A tyrosine on a helix, with an arginine as its next-door neighbor, is the landmark of this site on tRNA (adenine(37)-N6)-methyltransferase from Pseudomonadota. Most of the surrounding surface is made of loops, rich in basic and hydrophobic side chains.

The target sequence is: MLLQQITLPIIGIVNSPLKQKFGTPRQPNLVDINATISMLPPYNVLSAFEGIAQFSHLWIIWQFHQNRINPNPSNFQPTVRPPRLGGNQKIGVFASRSMYRPANIGLSVVKFSHIENSEAGLRLHIIGADMVDGTPVIDIKPYLPYSDSIDDAIAGYASQKPVIKSVHWHPDLLQDLSHIAVKSQLKQTDWQTIEQLIAQDPRPAYRQQALNTPFVMRYQNVDVHFSQIADSVLQIQAIELLN

The starting design, a helical minibinder of 94 residues, is: REEVFRRHRKLKERSEDVKRRSAEFGKLLNQADELFEKMEKEGLSVELLMKLDDVFEEIEKLAQRKQKEGDPLAEAAFDNLDEIDILHIELFGP

Here is the predicted structure of the unmutated complex.
């Protein structure tokens, strides 16, 4: 007798400066975000990671935990609208990476940095994750280039990578940034990450030409205020520390 | 999830001016509000998501048409759509 559903363990929890889905990159490796996976008992044993430092990249299998849509075959929706097609075209759910799919799982290749084994617990340090803070991790596998890399693959409608915008920092903000860094405890790498996130332009498609229209993106313990100041140019205008 | 519905209730109150000034936008904004309220009461589903996506599409089309006509209400409608879209992303993802 074949089972129609399976149960998967949660082996770790992501810690990330991406506190909201708004602003989160739609794919891995678009932004060099530093994140960790805190391993949960009983999987928090160092021996389970023996040899992992020999790999530069890992597959992370994770759960879309904030949209826990109960799978029900009678409610299956075979098509979705991917946001990169200008908003109105529908494609098959299996021809997309949409989270609106029968299994609530995502797949991401990320860069492995190192393992931290401390009194704070066992944590995997990763770079380039597209997951929000608190995301449950189901499994981790090494990336194997000889089988996983397909250089001549064709990606149809998804062949174009996102357009990168130019990002400027308002001069008044730059003068205050050292004080903001002290209060927020954010580091230079955080400012670089914020810049990369804004360069990916998290605004909706209909706002891509809207000059001087303010938007706010949350990162760690700050709100990043930005707007478009010229064609293809975004400006970070304020960093607001959150209480 | 509770925070998203709290934000939606605040947005609903702020959008009353747009609803009074335009029957077309009012109808669509009310449809979006009803779907958010149903999701809060009954839970999330792909069916409700798809209905909300259809309403978003109609709001965007109407706002774009009004913008081409020079109607100042178009920008207020886009401001509402921005906030509704952010709430939608927080519930369902991008």
């Amino acid at each position: 007798m074949l089972l129609q559903q399976i149960t998967l363990p949660i082996i770790g929890i992501v810690n990330s400066p991406l506190k909201q889905k708004f602003g989160t990159p739609r794919q891995p490796n678009l932004v060099d975000i530093n994140a960790t996976i805190s391993m949960l008992p009983p999987y928090n044993v160092l021996s389970a990671f023996e040899g992992i430092a020999q790999f530069s990249h890992l597959w992370i299998i994770w759960q879309f935990h904030q949209n826990r849509i109960n799978p029900n075959p009678s409610n299956f929706q075979p098509t979705v609208r991917p946001p990169r097609l200008g908003g109105n075209q529908k494609i098959g759910v299996f021809a997309s990476r949409s989270m609106y799919r029968p299994a609530n799982i995502g797949l991401s290749v990320v860069k492995f940095s190192h393992i931290e084994n401390s009194e704070a617990g066992l944590r995997l340090h990763i770079i380039g994750a597209d997951m929000v803070d608190g995301t449950p991790v189901i499994d981790i596998k090494p990336y194997l280039p000889y089988s996983d890399s397909i250089d001549d693959a064709i990606a149809g409608y998804a062949s174009q990578k996102p357009v990168i915008k130019s990002v400027h920092w308002h001069p008044d903000l730059l003068q205050d940034l050292s004080h903001i860094a002290v209060k927020s405890q954010l580091k230079q790498t955080d400012w670089q990450t914020i810049e990369q996130l804004i360069a990916q332009d998290p605004r909706p498609a209909y706002r891509q030409q809207a000059l001087n229209t303010p938007f706010v993106m949350r990162y760690q313990n700050v709100d990043v205020h930005f707007s478009q100041i010229a064609d293809s140019v975004l400006q970070i205008q304020a960093i607001e520390l959150l209480n | 999830r509770e925070e998203v519905f709290r934000r939606h209730r605040k947005l609903k109150e702020r959008s009353e001016d747009v609803k009074r000034r335009s029957a077309e936008f009012g109808k669509l904004l009310n449809q979006a509000d009803e779907l958010f309220e149903k999701m809060e009461k009954e839970g999330l589903s792909v069916e409700l998501l798809m209905k909300l996506d259809d309403v978003f599409e109609e709001i965007e089309k109407l706002a774009q048409r009004k913008q081409k006509e020079g109607d100042p209400l178009a920008e207020a409608a886009f401001d509402n759509l921005d906030e509704i879209d952010i709430l939608h992303i927080e519930l369902f993802g991008p």

Every structure and every effect on binding here comes from computation, not measurement. The binder meets the target with its third and fourth helices, both of which reach that tyrosine, Y206. Each candidate makes one edit to the binder that is the running best at the time.

Problem: What happens when D82->Q puts a neutral amide in place of an acid on the binder's helix 4?

Solution: Computed binding goes down, and D82 stays. The aspartate hydrogen-bonds to target Y206, forms a salt bridge with R207 and rests against F215. Glutamine yields no reliable model of the complex, so its contacts are unknown, but a longer, uncharged side chain probably fits this network poorly.

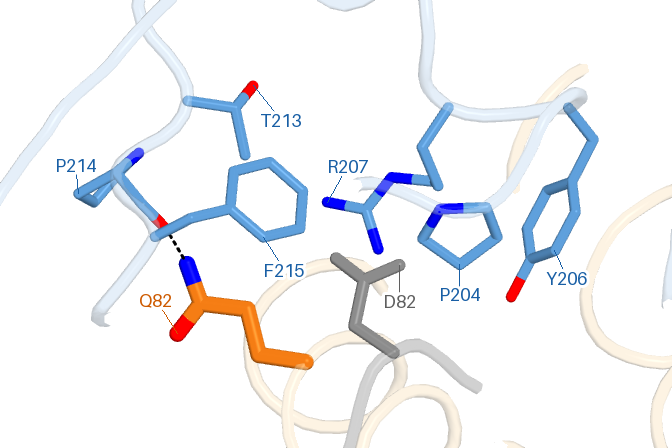
The edit D82->Q, with the old side chain in gray, the new one in orange, and target residues including Y206, R207 and F215 in blue. Throughout, dashed lines are the polar contacts of just the one model drawn; only those that persist from model to model count as bonds in the text.

Problem: E75->D, also on helix 4, keeps the charge and shortens the side chain. Does that matter?

Solution: The edit is predicted to be deleterious and is dropped. E75 pairs with target R207, whereas the aspartate candidate cannot be placed with confidence. Glutamate's extra methylene may be needed to reach the arginine.

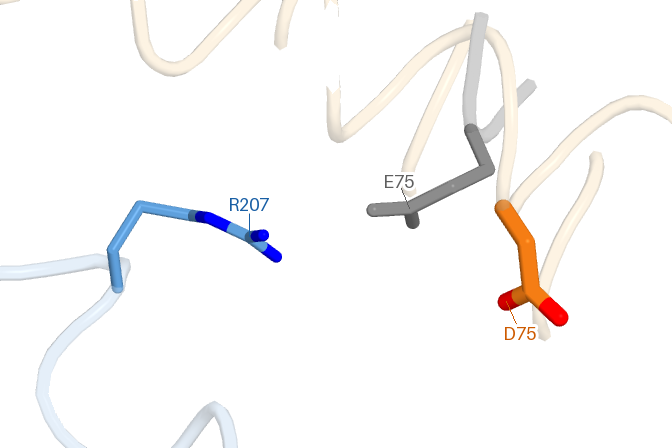
The edit E75->D beside target R207.

Problem: How does E60->L fare, trading an acid for a hydrophobic residue on helix 3?

Solution: It outperforms the start in silico and becomes the running best. Both side chains lie against target Y206, and binder F56 now touches that ring too. Leucine plausibly offers the tyrosine a nonpolar surface without the cost of partly burying a charge.

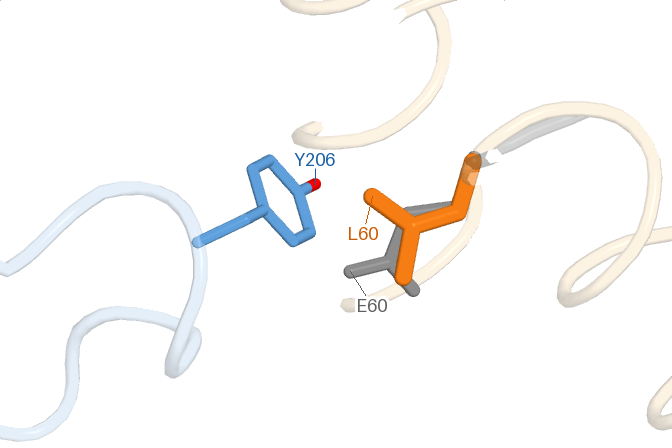
The edit E60->L beside target Y206.

Problem: One turn away, F56->M replaces a ring with a flexible chain. Which way does the prediction move?

Solution: The modelled interaction gets stronger, and M56 is carried forward. Where phenylalanine touches target Y206, methionine settles on target L85. Binder V46 and M50 also gain contact with target Y100, and binder D53 gains a salt bridge to R84, suggesting that the pliable side chain lets helix 3 seat more closely.

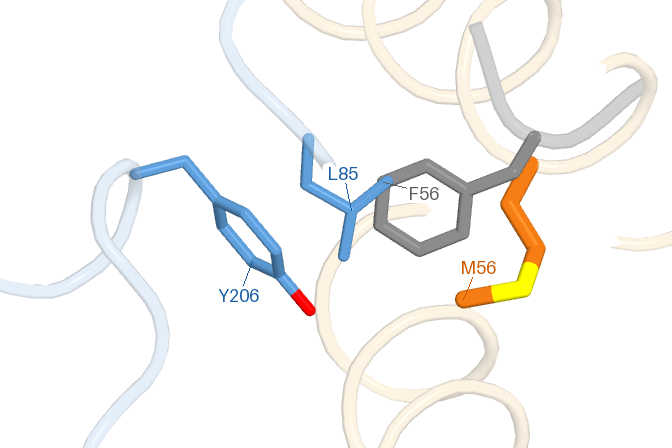
The edit F56->M with target L85 and Y206.

Problem: What does D82->E do, lengthening the side chain while keeping the acid?

Solution: It is computed to be unfavorable, so aspartate remains. Glutamate retains the salt bridge to target R207 and the contact with F215, but loses the hydrogen bonding to Y206, although binder D85 picks up a bond to that tyrosine. Taken with glutamine, this suggests that position 82 depends on aspartate's short reach, and that charge alone is not enough.

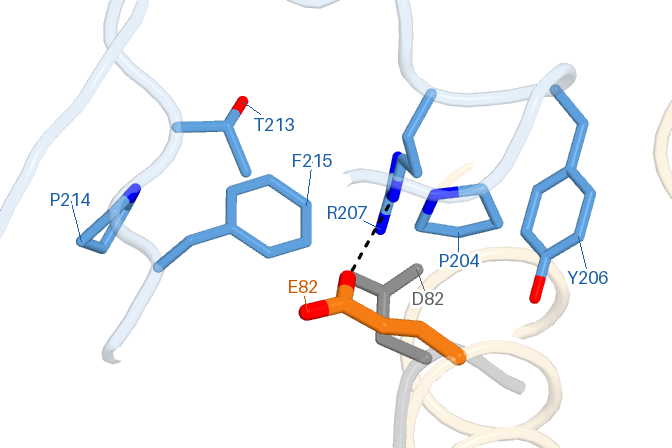
The edit D82->E among target residues including Y206, R207 and F215.

Problem: Suppose F78->E swaps an aromatic ring on helix 4 for an acid. What follows?

Solution: Computed binding goes down sharply, and the edit is discarded. F78 lies against target Y206 and R207; with glutamate, no dependable binding mode emerges. Despite the nearby arginine, this position seems to need a nonpolar cover for the tyrosine ring and the arginine's stem.

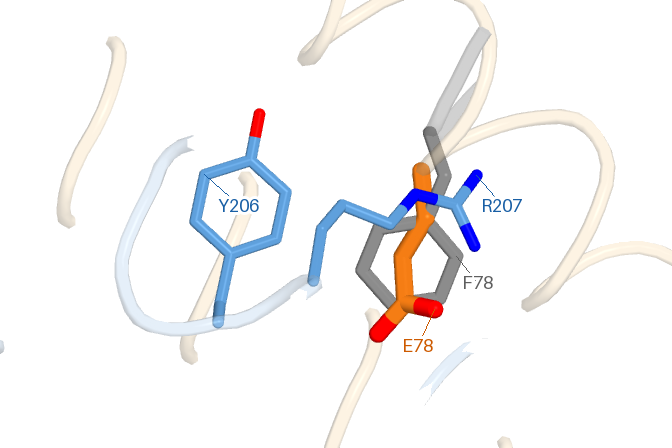
The edit F78->E with target Y206 and R207.

Problem: Does the length of an acid count on helix 3, as in D53->E?

Solution: The edit is predicted to be neutral, and D53 stays. Aspartate forms salt bridges with target R81 and R84, while glutamate only leans on R81. Other contacts shift both ways and may balance out: binder I89 gains target R84, for example, while binder M50 loses Y100.

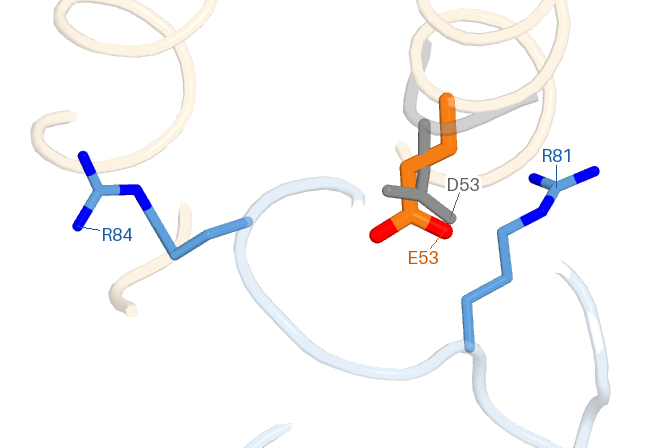
The edit D53->E with target R81 and R84.

Problem: And the same exchange next door, D54->E?

Solution: Computed binding holds about level, leaving the running best unchanged. Glutamate keeps the salt bridge to target R81 and adds one to K90, but contacts elsewhere slip, including binder V46 with Q77 and binder I86 with F22. An extra salt bridge need not bring a net gain.

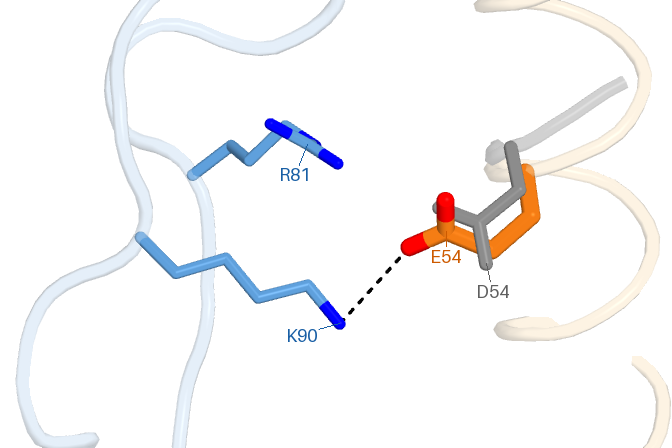
The edit D54->E with target R81 and K90.

Problem: What comes of R1->L, which makes the binder's first residue hydrophobic?

Solution: This candidate performs about the same in silico and is not kept. Arginine only grazes target H65, Q66 and N67, and leucine makes no lasting contact, so little changes hands at this position.

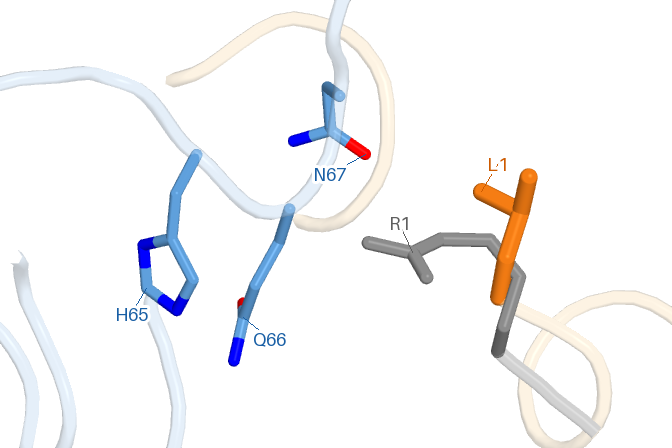
The edit R1->L with target H65, Q66 and N67.

Problem: S45->N puts a larger polar residue in the loop before helix 3. What is the effect?

Solution: The modelled interaction is essentially unchanged, and serine remains. S45 has no stable partner on the target, and asparagine merely brushes I69, probably too lightly to count. Farther off, binder F78 loses touch with target R207.

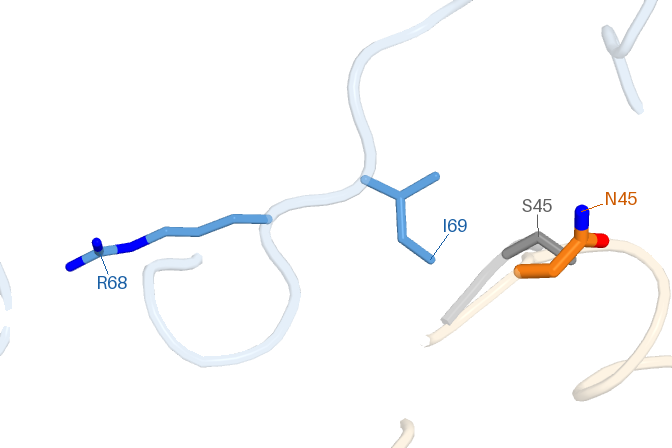
The edit S45->N with target R68 and I69.

Problem: How does helix 4 respond to a larger hydrophobic residue, L81->F?

Solution: The candidate underperforms in silico by a wide margin, so L81 stays. Leucine nestles against target Y206 and also makes a backbone hydrogen bond with it. The phenylalanine complex is too uncertain to interpret, but a rigid ring may well crowd this closely fitted spot.

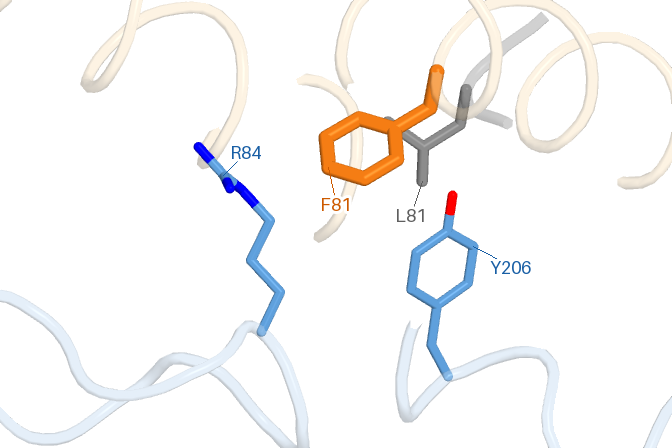
The edit L81->F with target R84 and Y206.

Problem: What about the same exchange on helix 3, L60->F?

Solution: The modelled interaction gets weaker, and leucine is retained. In the running best, L60 touches both L85 and Y206 of the target; phenylalanine keeps only Y206. Binder D53 and H88 also lose their links to target R84, as though the ring nudges the binder out of position.

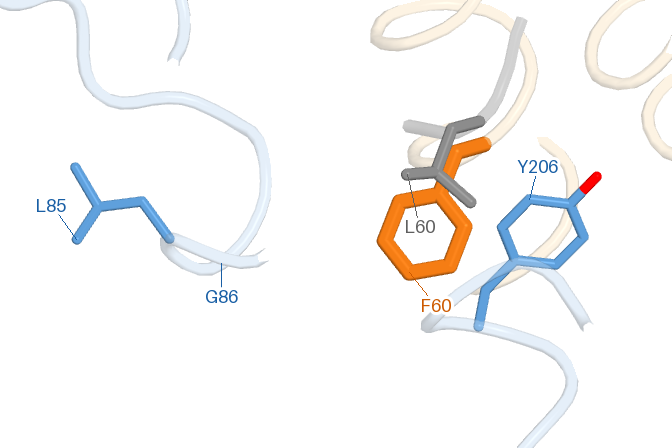
The edit L60->F with target L85, G86 and Y206.

Problem: Back at the N-terminus, what does the small, polar side chain of R1->S bring?

Solution: Computed binding goes up, making this the running best. Serine gives up arginine's faint contact with the target and finds no steady partner, so local contacts do not explain the result. Nor does removing the charge, which leucine also does. Elsewhere, binder D54, H88 and P94 gain contacts with target K90, Y100 and M99 respectively, while some others are lost.

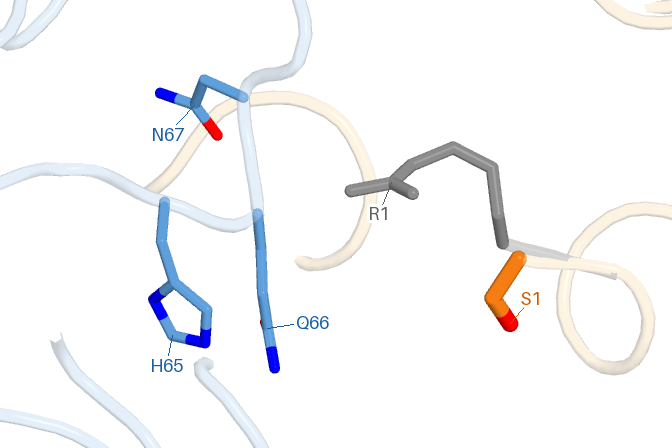
The edit R1->S with target H65, Q66 and N67.

Problem: D85->V replaces an acid on helix 4 with a small branched hydrocarbon. How does the trade come out?

Solution: It is predicted to be beneficial, and V85 joins the running best. Aspartate forms a salt bridge with target R84 and touches target L85; valine instead sits against P204 and Y206. Nonpolar contact with these rings appears to be worth more than the ion pair.

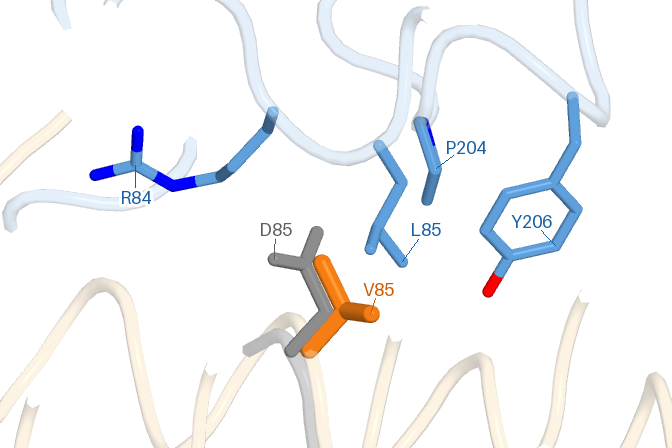
The edit D85->V with target R84, L85, P204 and Y206.

Problem: Does position 78 need its ring? Consider F78->L.

Solution: The edit is computed to be neutral, and F78 stays. Leucine keeps the contact with target Y206, though not the one with R207. Set beside glutamate, it suggests that hydrophobic character matters more here than aromaticity.

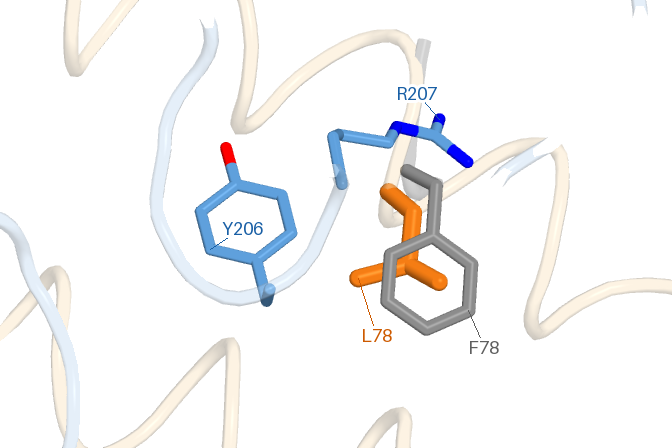
The edit F78->L with target Y206 and R207.

Problem: What happens when L60->P places a proline in helix 3?

Solution: The candidate underperforms in silico and is set aside. Leucine spans target L85 and Y206, but proline hardly reaches the tyrosine, and binder M56 loses target L85 as well. Proline is short and lacks the backbone amide hydrogen that a helix uses, so lost packing and a distorted helix may both contribute.

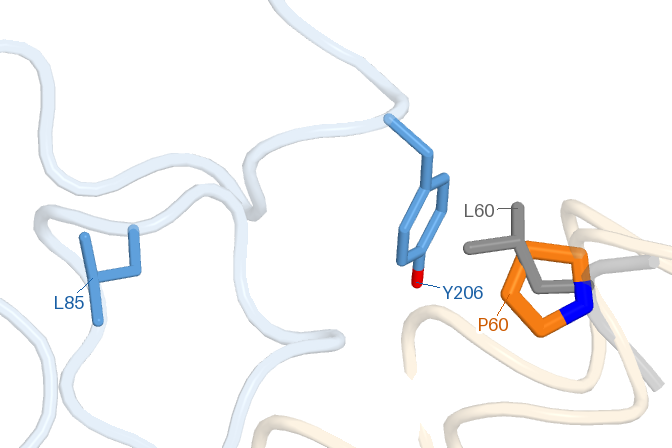
The edit L60->P with target L85 and Y206.

Problem: G93->T adds a side chain in the binder's C-terminal loop. Does it make a difference?

Solution: Computed binding barely moves, so glycine remains. G93 makes a backbone hydrogen bond to target R84, whereas threonine rests on K21. Binder P94 shifts from target M99 to V132, binder L49 gains a backbone hydrogen bond to Y100, and binder D53 loses its salt bridge to R81. The exchanges seem to cancel.

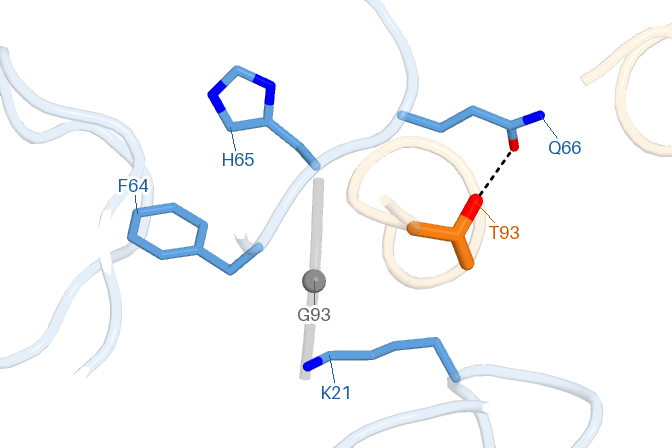
The edit G93->T, with the old binder laid onto the new pose, beside target K21, F64, H65 and Q66.

The best design overall carries R1->S, F56->M, E60->L and D85->V. It far outperforms the start in silico, and its interface is predicted with confidence.

Its sequence is: SEEVFRRHRKLKERSEDVKRRSAEFGKLLNQADELFEKMEKEGLSVELLMKLDDVMEEILKLAQRKQKEGDPLAEAAFDNLDEIVILHIELFGP

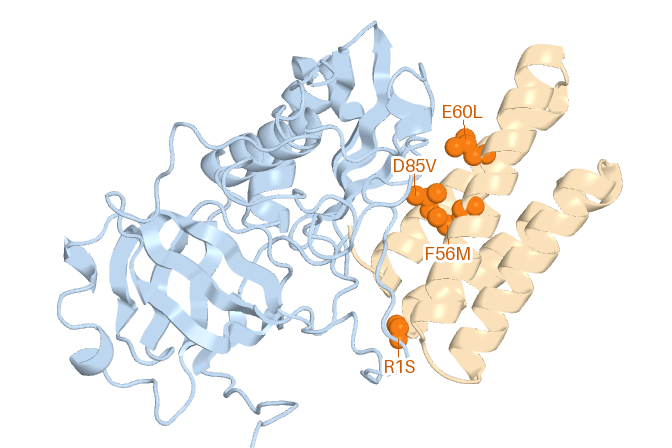
The whole final complex, with the target in pale blue, the binder in pale orange, and side chains that differ from the start as orange spheres.

What, then, does this target want from a binder? The predictions favor a fitted hydrophobic surround for target Y206 and nearby L85 and P204. On the binder, that means a flexible methionine at 56, leucines at 60 and 81, valine at 85, and phenylalanine or leucine at 78. They also favor acids of particular lengths facing target R207: glutamate at 75 and aspartate at 82, accompanied by D79.

Farther along the modelled interface, binder D53 and D54 pair with target R81, and either position tolerates glutamate. Binder I86, I89 and E90 meet the target loop from Q20 to F22, while binder M50 and F92 cover Y100, although no edit tests those positions.

The predictions argue against phenylalanine at 60 or 81, proline at 60, an acid at 60, 78 or 85, a shorter acid at 75, and a longer side chain at 82. Basic as this site is, they favor negative charge where it meets an arginine at a suitable distance, and nonpolar side chains of matching size around the tyrosine.